# Designing a nanobody against ribosomal protein uL29

A phenylalanine near the N terminus is the only aromatic residue in this site, which otherwise mixes aliphatic, polar and charged side chains, mostly on helices. The target is large ribosomal subunit protein uL29 from the Parcubacteria group. All structures and binding outcomes here were computed, and none was measured.

Target sequence: MDFQDISKKSKEDLQTLLSEQREELRELRFKLAANQLKSVRKVRVARNTIARIQTRLKQMQSEETTTA

Starting nanobody: QVQLVESGGGLVQTGGSLRLSCAASGRTSDIKEFGWFRQAPGKEREFVSSITRIRGYPFYANSVKGRFTISRDNAKNTVYLQMNSLKAEDTAVYYCAASETRLFFSGDPENWEYWGQGTQVTVSS

Residues are numbered sequentially along each chain, without an antibody numbering scheme. Each variant was made from, and compared with, the incumbent, meaning the best design up to that point.

## Variant 1: E110K

Predicted binding after E110K was about unchanged. The substitution reversed a charge in CDR3, but neither design could be placed on the target with confidence, so there were no contacts to interpret. The starting design remained the incumbent.

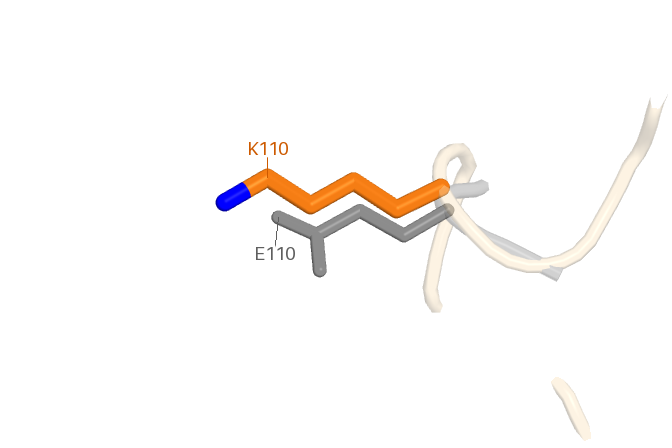
E110K, with the old binder overlaid on the new pose, the old side chain gray and the new one orange; target residues, blue in these close-ups, are too distant to appear. Throughout, dashed lines are the polar contacts of just the one model drawn; only those that persist from model to model count as bonds in the text.

## Variant 2: I54R + Y57I + P58Q + F105L

With I54R + Y57I + P58Q + F105L, predicted binding went up, and this variant became the incumbent. A credible pose emerged. In CDR2, R54 grazed target E20, I57 packed against L17, and Q58 made a backbone hydrogen bond to K9. In CDR3, L105 lay against target I6, T49 and R52. The smaller aliphatic side chains at 57 and 105 may have fitted better than rings, though no substitution was isolated.

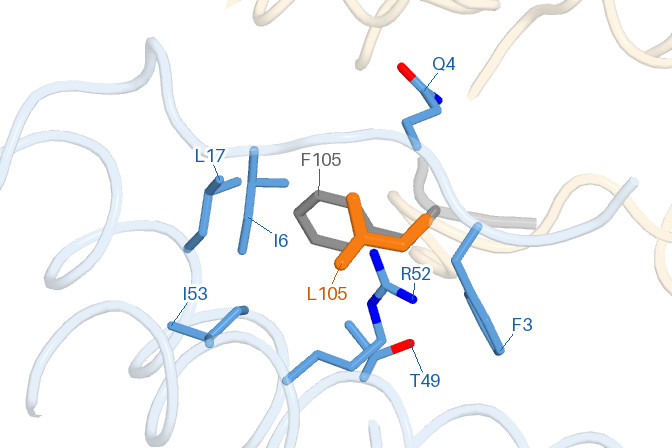
F105L amid target residues including I6, T49 and R52.

## Variant 3: K32Y + F59Y + L103F + L105Y

As a result of K32Y + F59Y + L103F + L105Y, computed affinity decreased. No reliable pose remained, and the variant was dropped. In CDR1, K32 had formed salt bridges with target E24 and E27, which tyrosine cannot do. F59 had rested on target Q4, K9 and L17, L103 had brushed Q21 and K42, and L105 had sat against I6. Lost charge pairing or added bulk could each have been responsible.

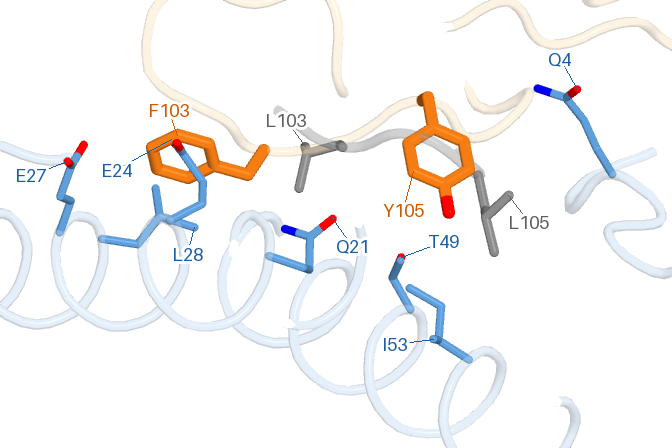
L105Y and L103F overlaid on the earlier pose, with target Q21, E24, T49 and I53 among the residues drawn.

## Variant 4: R102S + L105E

The CDR3 pair R102S + L105E left predicted affinity about level, and the incumbent stayed. S102 kept the backbone hydrogen bond to target Q21 but gave up arginine's salt bridges with E23 and E24. E105 left the leucine's site for target M1, near the like charge of D5. These apparent losses do not explain the even result.

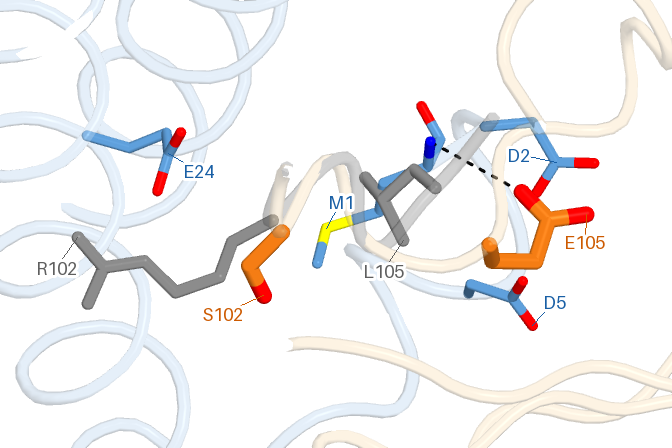
L105E and R102S near target M1, D2, D5 and E24, with the old binder overlaid on the new pose.

## Variant 5: F104I

After F104I, the modelled hold on the target was neither tighter nor looser. In CDR3, phenylalanine had covered target L17, E20 and Q21, whereas isoleucine met L17 and T49. Binder D108 also lost its salt bridge with R41. The ring seemed dispensable, perhaps because another nonpolar group could cover L17. The substitution was not kept.

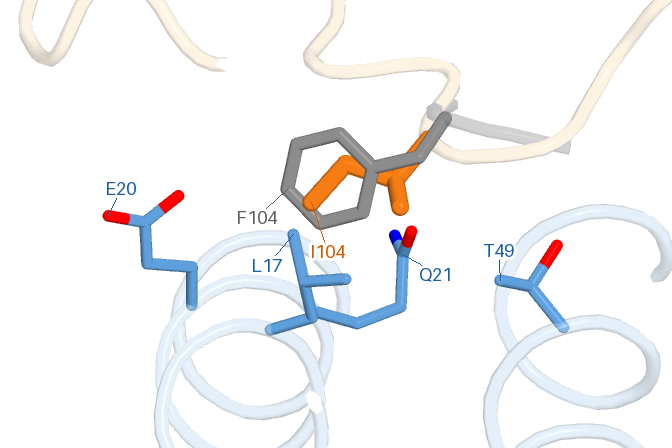
F104I beside target L17, E20, Q21 and T49.

## Variant 6: R55Y + F59I + L103N + S106Q

For R55Y + F59I + L103N + S106Q, the predicted outlook for binding was negative. The pose became uncertain, and the incumbent stood. Tyrosine could not reproduce the salt bridge from R55 to target E20, and isoleucine removed the ring lying on Q4, K9 and L17. L103 and S106 had made only glancing contacts. The cause could not be narrowed to one position.

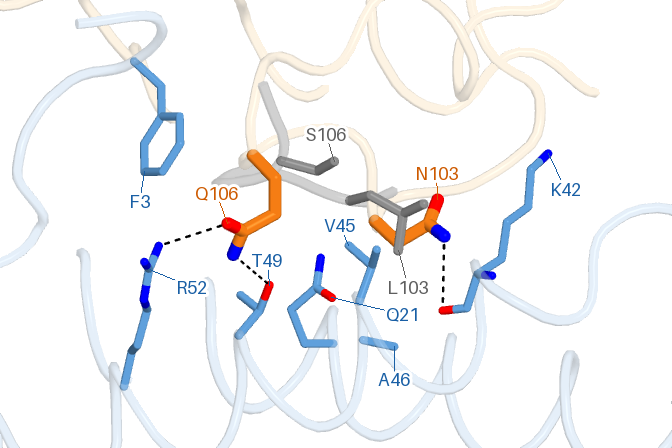
S106Q and L103N near target residues including F3, K42 and V45.

## Variant 7: F59Y + L103F + F104V + E113G

Predicted binding after F59Y + L103F + F104V + E113G was reduced, with no dependable pose, so none was retained. Glycine removed the CDR3 carboxylate paired with target K42, and valine offered less surface to L17. This was the third losing variant to alter both F59 and L103, which cast suspicion on those changes without separating them.

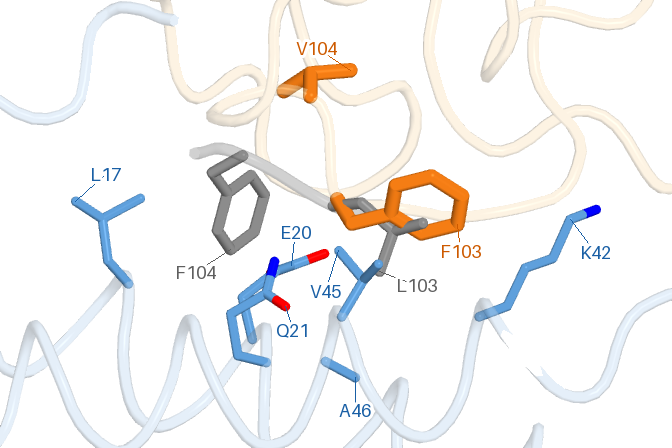
F104V and L103F with target L17, E20, Q21, K42, V45 and A46.

## Variant 8: R54F + F104W + S106D + N111V

With R54F + F104W + S106D + N111V, computed binding went down, and the variant was discarded for lack of any gain. It had no convincing pose. R54, S106 and N111 had only skimmed the target, while F104 had packed on L17, E20 and Q21. Tryptophan may have crowded that spot, or D106 may have been repelled by target D2.

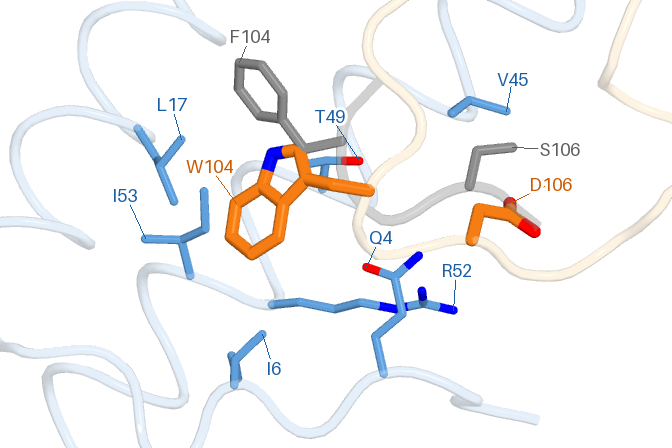
F104W and S106D among target residues including I6, L17, V45 and T49.

## Variant 9: R55S + Q58A + E100Y + F104P

As a result of R55S + Q58A + E100Y + F104P, predicted affinity increased, giving a new incumbent. S55 hydrogen-bonded to target E20 in place of arginine's salt bridge, and A58 preserved the backbone bond to K9. In CDR3, Y100 removed a negative charge near target E24, while P104 still touched L17 and may have stiffened the loop.

Elsewhere, binder R54 gained a salt bridge with E23 and I57 added packing on K9 and D13, while the R102 bridge to E23 and the D108 bridge to R41 disappeared. The credit belonged to the set.

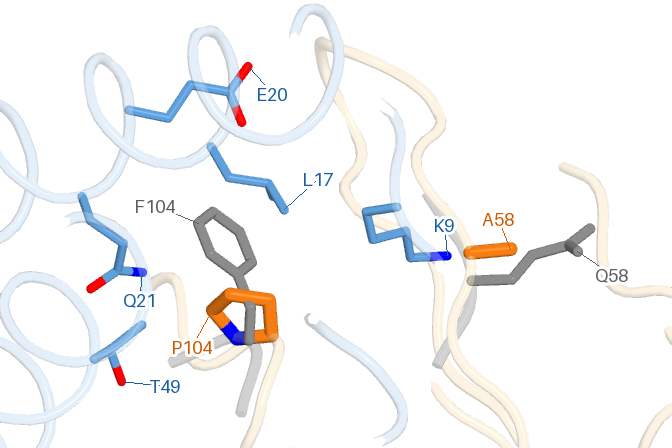
F104P and Q58A with target K9, L17, E20, Q21 and T49.

## Variant 10: I57Y + L105F

Restoring two starting residues, I57Y + L105F, decreased predicted affinity and was rejected. Y57 kept target D13, T16 and L17 but lost K9. F105 kept I6, yet traded M1, T49 and R52 for D5, L17 and I53. Binder N111 also lost a hydrogen bond to R41. As variant 2 had suggested, at least one of these sites apparently preferred an aliphatic side chain to a ring.

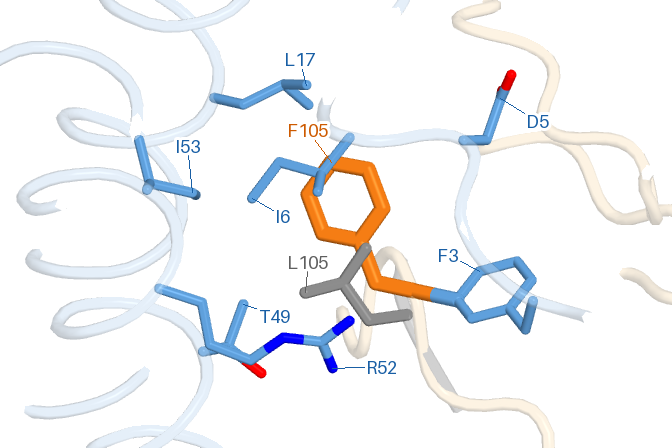
L105F among target residues including D5, I6, L17, T49 and I53.

## Variant 11: R102L

After R102L, the modelled hold was tighter, and the variant became the incumbent. Leucine surrendered the salt bridge with target E24 but retained packing on E20 and E24 and backbone hydrogen bonds to Q21 and E24. Neighbouring L103 settled onto target K42 and A46, and D108 regained R41. Together with the tolerated serine in variant 4, this suggested that backbone placement mattered more here than positive charge. Even glutamates offer methylene groups for a leucine to rest on.

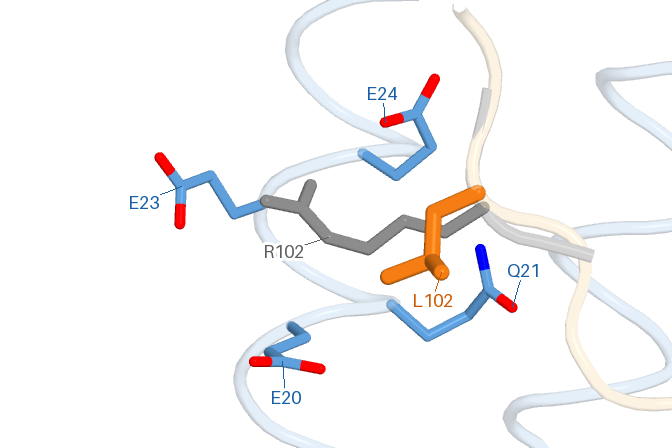
R102L beside target E20, Q21, E23 and E24.

## Variant 12: A58W

For A58W, the predicted outlook was neutral, so alanine stayed. Tryptophan kept the backbone hydrogen bond to target K9 and added packing on that lysine, to no clear benefit. Glutamine, alanine and tryptophan had all made the same bond, implying that this CDR2 position worked chiefly through its main chain.

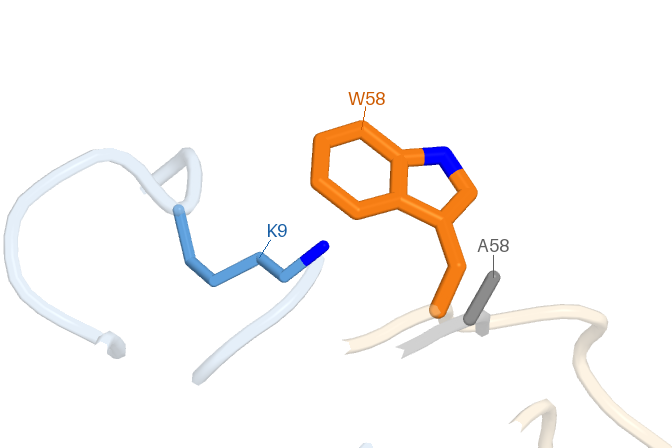
A58W next to target K9.

## Variant 13: G107T + N111D

Predicted binding after G107T + N111D improved, and both CDR3 substitutions were carried forward. G107 had scarcely reached target M1, whereas T107 packed on Q4. Binder F47, in the framework, and F59 also met Q4, and L105 formed a backbone-to-backbone hydrogen bond with it. D111 turned a hydrogen bond with target R41 into a salt bridge.

Binder E110 lost R41, K65 lost D5 and F47 left M1. Either the gathering around Q4 or the new charge pair could have outweighed those losses.

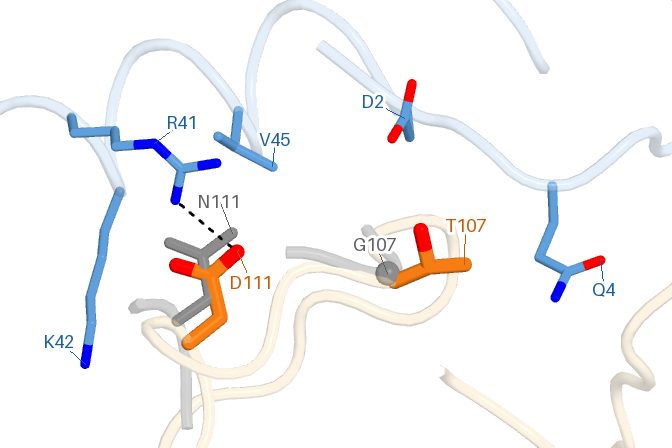
N111D and G107T with target D2, Q4, R41, K42 and V45.

## Variant 14: S55D + I57V + T101W + L102E

With S55D + I57V + T101W + L102E, predicted binding fell sharply. No trustworthy pose survived, and the incumbent was kept. D55 and E102 put carboxylates where the binder had touched target E20 and E24, making repulsion plausible. Valine also shortened the side chain on L17, and tryptophan replaced a small threonine that had packed on E24, L28 and K42 and hydrogen-bonded to K42.

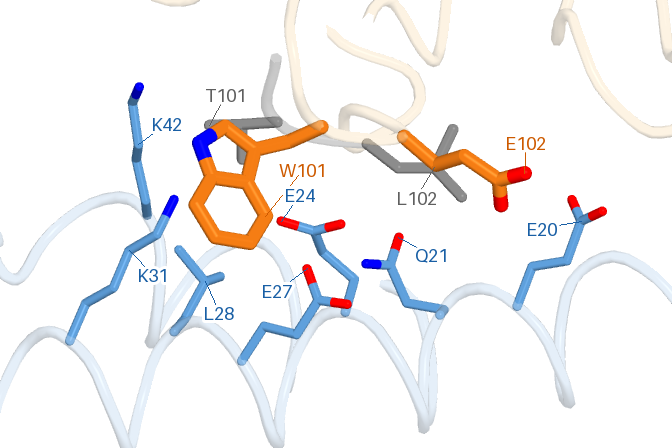
T101W and L102E overlaid on the earlier pose, near target residues including E20, E24, L28 and K42.

## Variant 15: R54N + L103T + L105D + D111S

As a result of R54N + L103T + L105D + D111S, computed affinity dropped steeply, and the variant was set aside. N54 grazed target E20 as arginine had. However, T103 lost the leucine's packing on K42, V45 and A46, D105 lost F3, I6, T49 and the bond to Q4, and S111 lost the R41 salt bridge. The pose shifted, with binder F59 moving from Q4 to M1 and D5. Stripping both leucines probably contributed, though the tolerated E105 in variant 4 cautioned against blaming D105 alone.

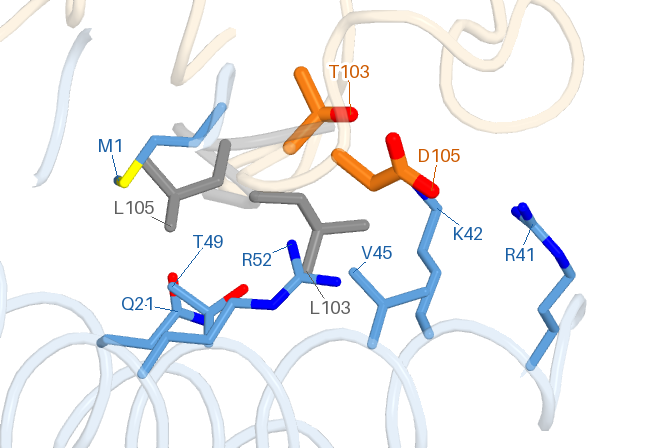
L105D and L103T with target residues including M1, K42, V45 and T49.

## Variant 16: Y100D + P104D + D108Y + D111N

The set Y100D + P104D + D108Y + D111N greatly decreased predicted affinity, left no reliable pose and was not adopted. D108 and D111 had both formed salt bridges with target R41, and neither replacement was charged. Meanwhile D100 returned an acid near E24, and D104 put one where proline had packed on L17 and T49. Any of these mismatches could have contributed.

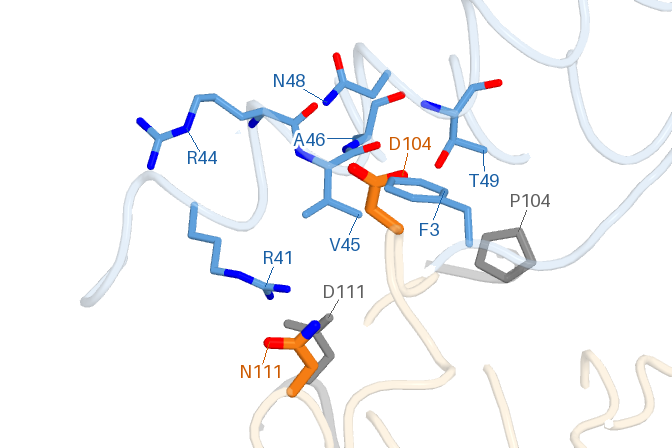
P104D and D111N overlaid on the earlier pose, near target residues including R41, V45 and T49.

## What this target wants from a binder

Variant 13 was the best design overall, with a confidently modelled interface and far better predicted binding than the start.

Final nanobody: QVQLVESGGGLVQTGGSLRLSCAASGRTSDIKEFGWFRQAPGKEREFVSSITRRSGIAFYANSVKGRFTISRDNAKNTVYLQMNSLKAEDTAVYYCAASYTLLPLSTDPEDWEYWGQGTQVTVSS

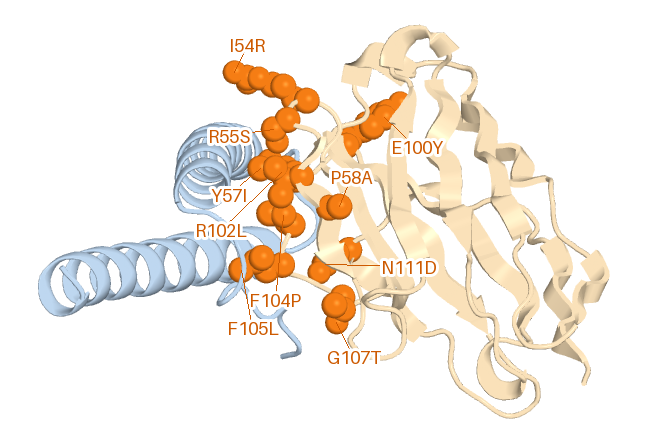
The final complex, with the target pale blue, the binder pale orange and side chains that differ from the start as orange spheres.

The predictions favored compact nonpolar side chains at the centre: binder I57 and P104 on target L17, L103 on V45 and A46, and L105 on F3, I6 and T49. Binder F47, F59 and T107 surrounded target Q4. Positions 58, 102 and 105 supplied backbone hydrogen bonds, and leucine at 102 outperformed arginine.

Around this core, the models favored complementary polar groups: binder K32 against target E24 and E27, S55 against E20, D108 and D111 against R41, and T101 and E113 against K42.

The predictions disfavored acids facing target E20 and E24, removal of the carboxylates at R41, rings at 57 and 105 together, and replacement of F59 or L103. Those warnings came from combined substitutions, so each is less certain than the overall pattern.